Our starting design is a nanobody set against an FAD-dependent sensor of blue light from Burkholderiales, possibly just one domain of that protein.

The target: MVALSGIAYVSSAVGEQSEEALEDLLLDARQFNHEVGVTGVLLHDEGNFFQYFEGPVDGVREVYNRILKATRHRGIFELFGGTVVRRHFSDWVMGFARAPHSQILKLSQAQWKSVAATLPQGKQAPAGVALLADHWRAIARMA

The starting nanobody: QVQLVESGGGLVQPGRSLRLSCAASGYTVETFGMAWYRQAPGKQRELVASIKYFDITNYADSVKGRFTISRDNGKNTVYLQMNSLKPEDTAVYYCNVQALNYWGQGTQVTVSS

Co-folded model of the target and the binder:
């Protein structure tokens, strides 16, 4: 059995945010995340990032270290870090979507403040993970 | 109910050391980012040190090299080791659970000859 960790954070975007610049960022991140077994989603409005990612403890640590050193954003605010009992986004090495600012705000204010998010009984997903999963499933069906 | 209780403050001479403790109840210190802030009279509260998941730490420039944040998950406690104290470090020190925005009551640190 592989112990799993998950991390959620918000940050402020820095620098050019053109489609090409974001595609380059995603290409490097997806390659590394694949190599270390990390899955998750990244959302972007016109000034902020939200990301949730999950995977083996060592892989999540390596990805988080890269995120913390990255220059494409600043003001990283950790919403959640901890053990997770299962993957919630196993099909997505790093899913990406633009999102309204209101959605990112909703996620940053959600379940990540719930004490229940720190007591995983296998039956209680943090409310923010559930909200993100519902939103992501809606996006995936629109294609 | 989350409670944070700071302790370990006091009056010390410059150059000496103190260790502050922040004992948490109702929540596990491992899961959420923790921070120490300080507020001197007439000044804004400022971040001193923070500790994230995987024990990733960050420090204000004014304390880097002198202060160390750590946690003991077995005692559900976060610490701030303060070495080489200066009069400028005089303040009320608060611990905080960043994502939950919970604060302790504060502990006074006074550095004076």

Every structure and binding effect here is inferred by computation, and none is measured. Numbering runs sequentially along each chain, without an antibody scheme.

Let's look at how the binder sits. In CDR2, its F54 and I56 lie against the target helix spanning V57 to L68, while K52 bridges the target's L68 and E78. Binder Y53 rests on the neighboring strands, hydrogen-bonding to S5 and, through backbone, to E78. In CDR1, T31 pairs its backbone with the target's G81. In CDR3, Q98 and A99 meet the target's F77 and L79.

Each variant is built on the best design so far, the template, and compared with it.

## Variant 1

In the T31→D/F32→R/F54→G variant, predicted binding is weaker than in the template. No reliable pose emerges, so we can reason only from the old contacts. Binder F54 lies among the target's I7, V57, V60 and R61, and glycine presumably leaves that largely hydrophobic patch uncovered. The new CDR1 charges may also contribute.

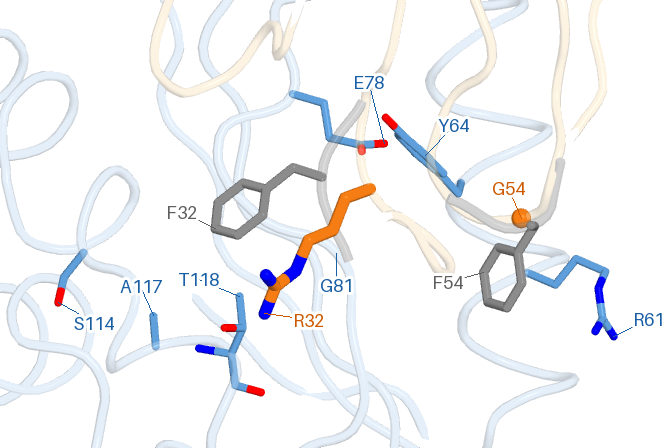
F54→G and F32→R on the template's pose near target R61, Y64 and E78, with old side chains gray, new ones orange and target residues blue. Only one of the repeated predictions is pictured each time, with dashes for its possible hydrogen bonds; only those that persist from model to model count as bonds in the text.

## Variant 2

The predicted affinity of Y53→F/I56→V comes out behind, with the binder's placement uncertain. Phenylalanine lacks the hydroxyl for bonding to the target's S5, and valine has less reach toward Y64 and L68. We can't separate these effects.

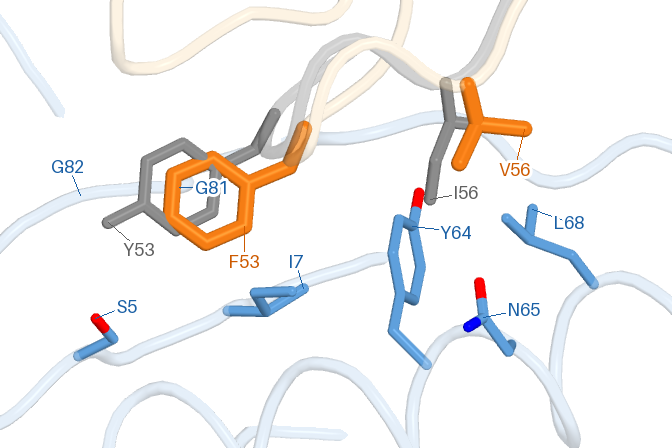
Y53→F and I56→V with target S5, I7, Y64 and L68.

## Variant 3

Here's what G33→A/F54→R does: it lowers predicted affinity. The pose is unresolved, but arginine would bring positive charge to a greasy patch beside the target's own R61. Alanine adds a methyl where binder G33 grazes the target's E78.

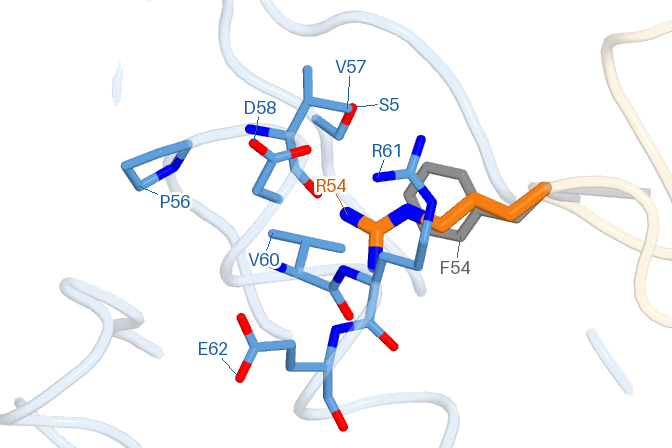
F54→R on the template's pose, with target V57, V60 and R61.

## Variant 4

G26→E/F54→H/L100→Y seems to diminish affinity in the model, leaving no trustworthy pose. Of these binder positions, only 54 has steady target contact in the template. Histidine keeps a ring there but is smaller and more polar, perhaps a poor match for the target's valines.

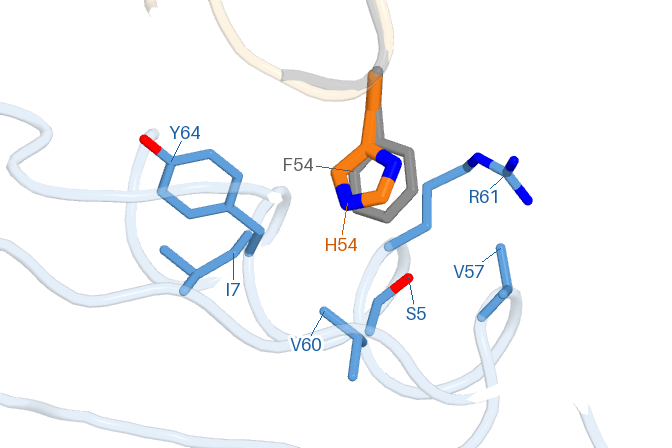
F54→H on the template's pose, with target I7, V57 and V60.

## Variant 5

The predicted effect of Y53→H/I56→G on binding is detrimental. With no dependable structure, we can only suspect lost coverage: histidine offers less surface to the target's I7, G81 and G82, and glycine has no side chain for Y64 and L68.

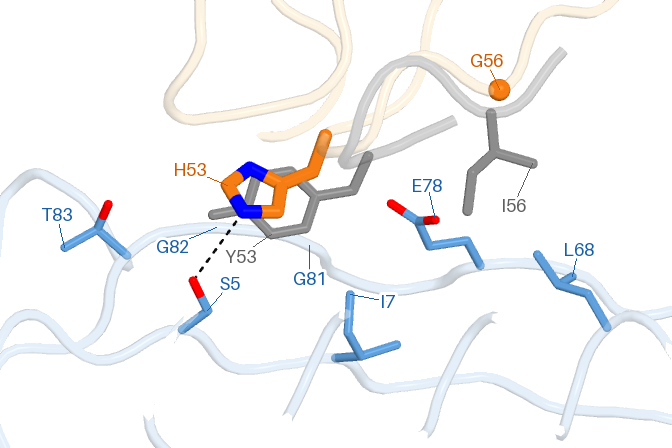
Y53→H and I56→G with target I7, L68, G81 and G82.

## Variant 6

Predicted affinity after T31→I/F32→W/Y53→W: reduced. Every substitution adds bulk along the target stretch from E78 to G82, which the original residues already reach. Crowding is plausible, though the pose is too uncertain to show it.

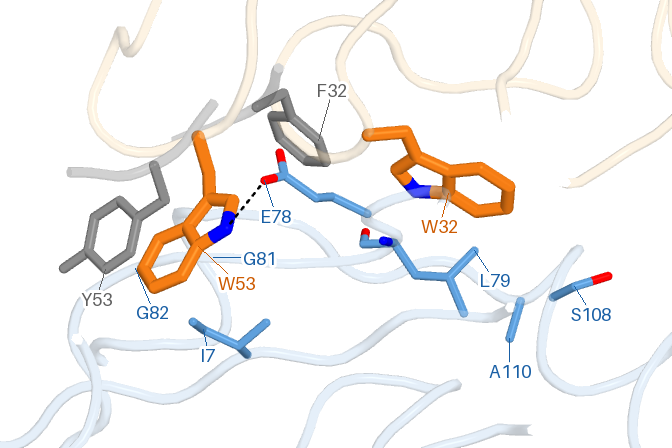
Y53→W and F32→W with target E78, L79, G81 and G82.

## Variant 7

With T31→P/F54→L, modelled binding is weaker than in the template, and the binder finds no convincing position. Proline has no backbone NH and restricts the loop, which could upset the pairing with the target's G81. Leucine stays hydrophobic but gives up the flat ring against V57 and V60.

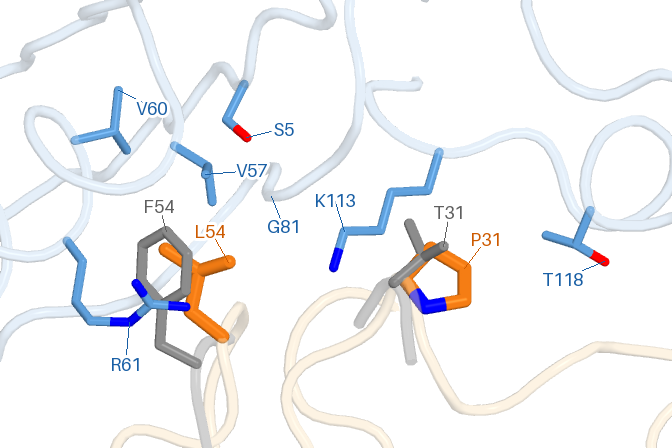
F54→L and T31→P with target V57, V60 and G81.

## Variant 8

F54→Y/I56→L comes out behind in predicted affinity. These are conservative substitutions facing the target helix, an added hydroxyl and a shifted branch. No credible pose results, and the old contacts don't explain the loss.

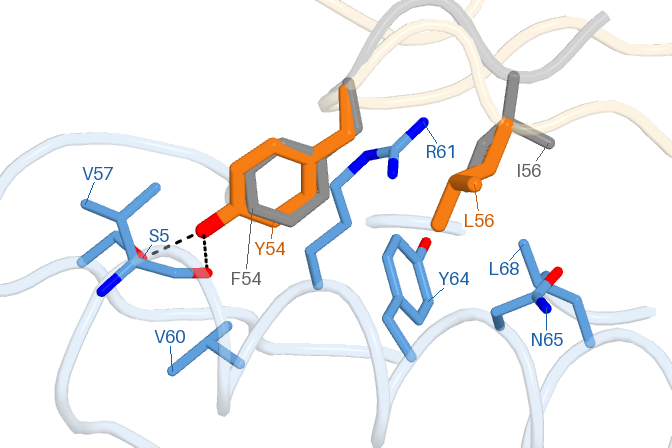
F54→Y and I56→L with target V57, V60, Y64 and L68.

## Variant 9

Here's what K52→F/Q98→M does: it raises predicted affinity. At binder position 52, lysine touches the target's L68 and E78, whereas phenylalanine touches I76 and E78. Methionine at 98 keeps glutamine's contact with the target's F77. Both put nonpolar side chains against hydrophobic residues, which probably helps, though neither is tested alone. This becomes our template.

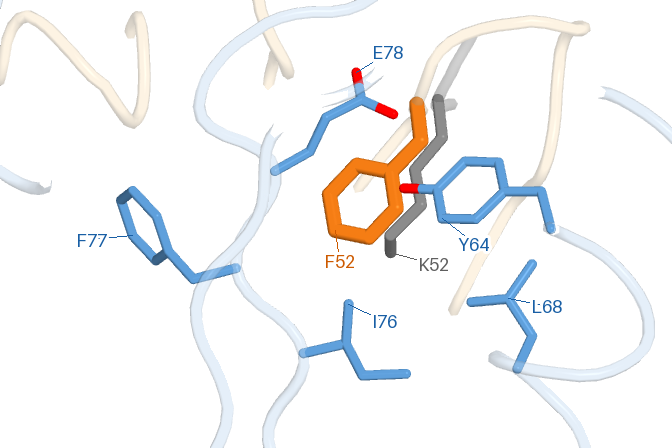
K52→F with target L68, I76 and E78.

## Variant 10

V29→E/T31→E/M34→S seems to enhance affinity greatly in the model. Binder residues 29 and 34 have no steady target contact before or after. Residue 31 leaves the target's F80 and G81 for a backbone hydrogen bond with K113.

Elsewhere, binder F52 gains the target's Y64, I56 gains N65 and M98 gains E78, while Y53 lets go of S5. The benefit may therefore be indirect, with a changed CDR1 letting the other loops settle better. All three substitutions carry forward.

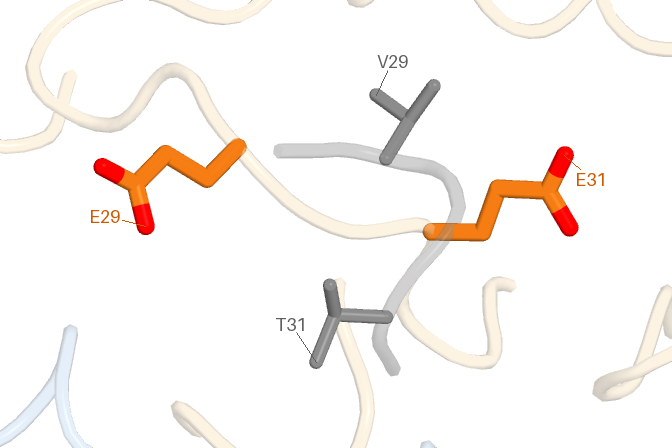
T31→E and V29→E, with the old binder laid onto the new pose and no target residue close enough to draw.

## Variant 11

The predicted effect of F54→Y/L100→T is about neutral. Tyrosine keeps the contacts with the target's V57, V60 and R61 and adds a hydrogen bond to S5, while binder position 100 still has no steady partner. The new bond may only repay the cost of taking a hydroxyl out of water. The template stays.

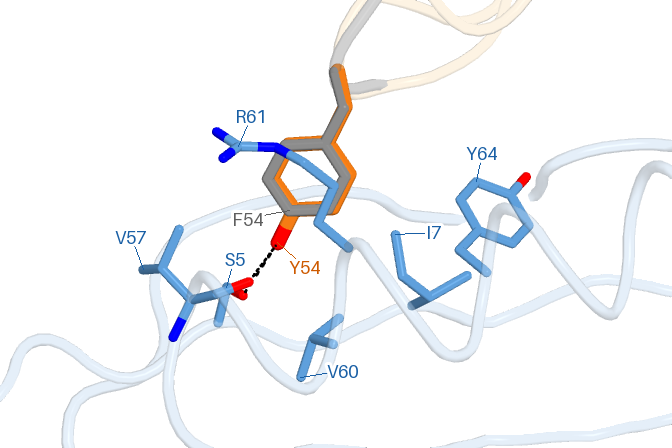
F54→Y with target S5, V57, V60 and R61.

## Variant 12

Predicted affinity after G33→N/N96→D/Y102→N: sharply reduced. Binder G33 makes a backbone hydrogen bond to the target's E78. Asparagine also bonds to E78, but the pose shifts. Position 96 loses its faint touch on F77, and 102 remains out of contact.

Binder Y53 regains S5, yet E31 and F32 lose the target's K113, and F52 loses Y64. A side chain at 33 may displace the binder, though the other substitutions could share the blame.

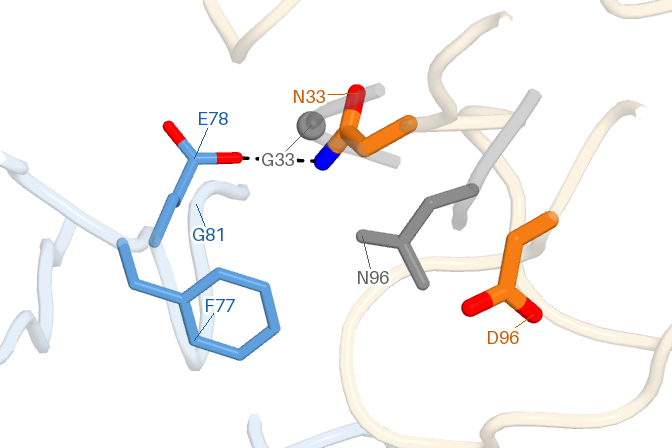
G33→N and N96→D with target F77, E78 and G81.

## Variant 13

In the F52→Y/M98→S variant, predicted binding is much weaker than in the template. Binder F52 spans the target's Y64, L68, I76 and E78, and tyrosine drops I76, perhaps because its hydroxyl suits that nonpolar spot poorly. The short serine keeps F77 but loses E78. Binder F32 also leaves K113.

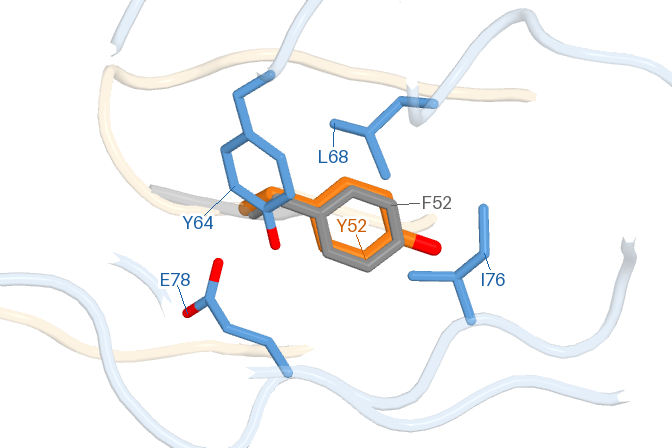
F52→Y with target Y64, L68, I76 and E78.

## Variant 14

F52→M/Y53→F comes out far behind in predicted affinity. Methionine holds the target's L68 and E78 but loses Y64 and I76, and binder M98 slips off E78. Phenylalanine at 53 preserves tyrosine's contacts, so suspicion falls mainly on the missing ring at 52.

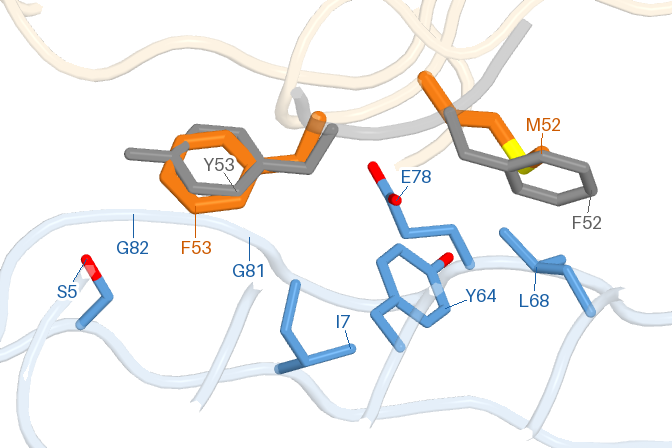
Y53→F and F52→M with target I7, Y64, L68 and E78.

## Variant 15

Here's what M98→Y/N101→Y does: it lowers predicted affinity. Y98 retains methionine's contacts with the target's F77 and E78. Y101 reaches F77 and S108, hydrogen-bonding to the latter's backbone, where asparagine has no steady contact. So the interface grows while the design does worse, and the contacts don't tell us why.

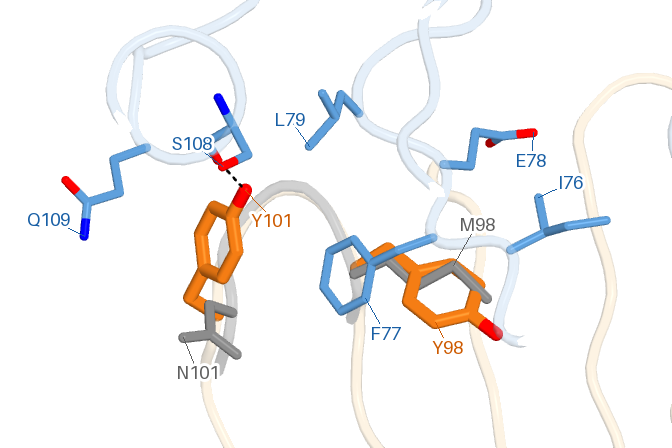
M98→Y and N101→Y with target F77, E78 and S108.

## Variant 16

I56→L/L100→G seems to enhance affinity in the model. Leucine meets the same target residues as isoleucine, Y64, N65 and L68, and position 100 stays clear of the target. Binder N101 now touches F77, while E31 and F32 release K113.

Leucine may fit the helix better, or glycine may let CDR3 relax. Recall that I56→L also appears in variant 8, which fares worse, so context may matter. This is the new template.

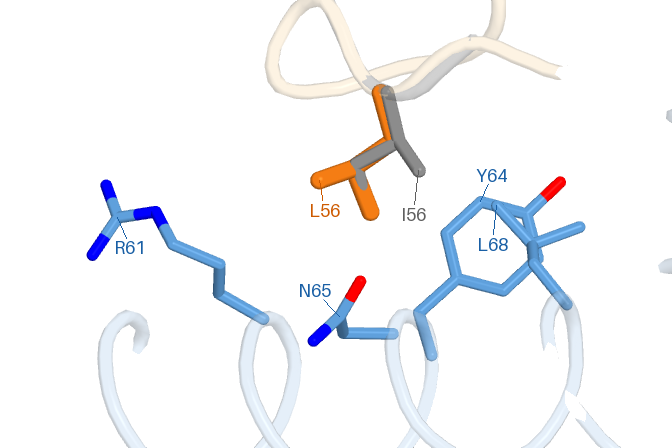
I56→L with target Y64, N65 and L68.

## Variant 17

The predicted effect of F52→L/M98→A is strongly detrimental. Leucine loses the target's I76, and alanine loses E78. The pose shifts, separating binder E29 from K113 and breaking N58's hydrogen bond to the backbone of L68. As in variant 13, both positions change together, and their original side chains may help seat the whole binder.

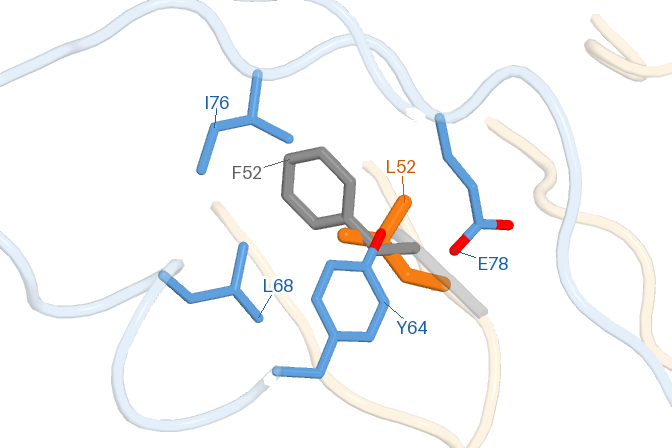
F52→L with target Y64, L68, I76 and E78.

## Variant 18

Predicted affinity after F54→Y/A99→K: reduced. Tyrosine again adds a hydrogen bond to the target's S5. Lysine trades alanine's contact with K113 for a hydrogen bond to the backbone of W112. Since F54→Y appears in the neutral variant 11, lysine is the likelier cause, perhaps through repulsion from K113.

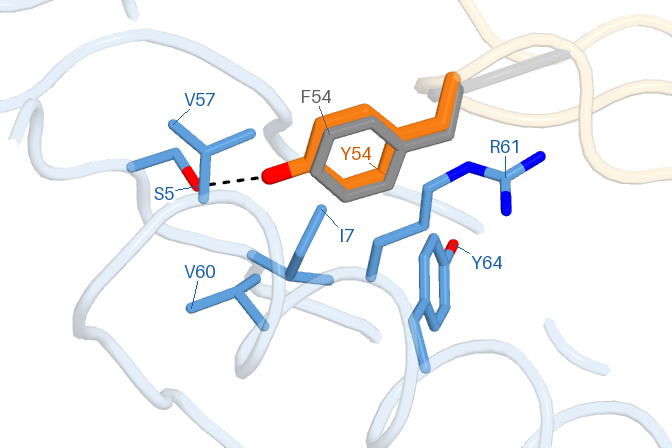
F54→Y with target S5, V57, V60 and R61.

## What the target wants

The best design is variant 16, carrying V29→E/T31→E/M34→S/K52→F/I56→L/Q98→M/L100→G. It is predicted to bind far better than the start, with a confidently modelled interface.

Its sequence: QVQLVESGGGLVQPGRSLRLSCAASGYTEEEFGSAWYRQAPGKQRELVASIFYFDLTNYADSVKGRFTISRDNGKNTVYLQMNSLKPEDTAVYYCNVMAGNYWGQGTQVTVSS

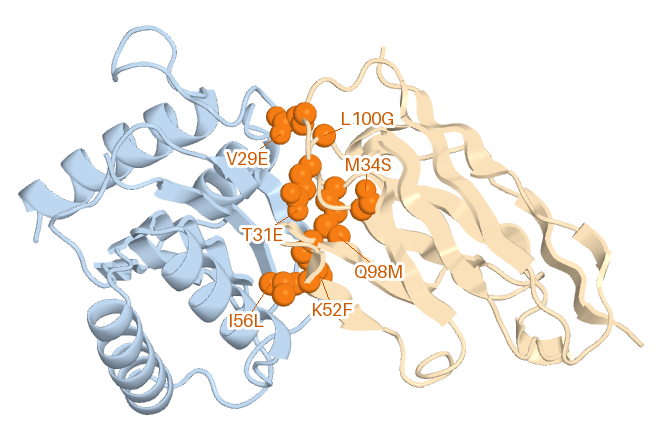
The final complex, with target pale blue, binder pale orange and side chains that differ from the start as orange spheres.

The predictions favor a hydrophobic, aromatic CDR2. Phenylalanine at binder position 52 bridges the target's Y64, L68, I76 and E78, and every variant replacing it loses I76 and falls far behind, although always alongside another substitution. Keep tyrosine at 53 against I7, G81 and G82. Position 54 suits phenylalanine against V57, V60 and R61, with tyrosine apparently tolerated once the pose is established. Leucine at 56 lies along the helix, and N58 bonds to the backbone of L68.

In CDR3, they favor methionine at 98 over the target's F77 and E78, a small alanine at 99 beside K113, and glycine at 100, with N101 touching F77. In CDR1, they favor glycine at 33, backbone-bonded to E78, and E29, E31 and S34 taken as a group.

They argue against shrinking 52 or 98, putting small or charged residues at 54, adding bulk at 33, and placing lysine at 99. Extra hydrogen bonds alone don't reliably improve predicted binding here, and covering the target's nonpolar surface appears to matter more.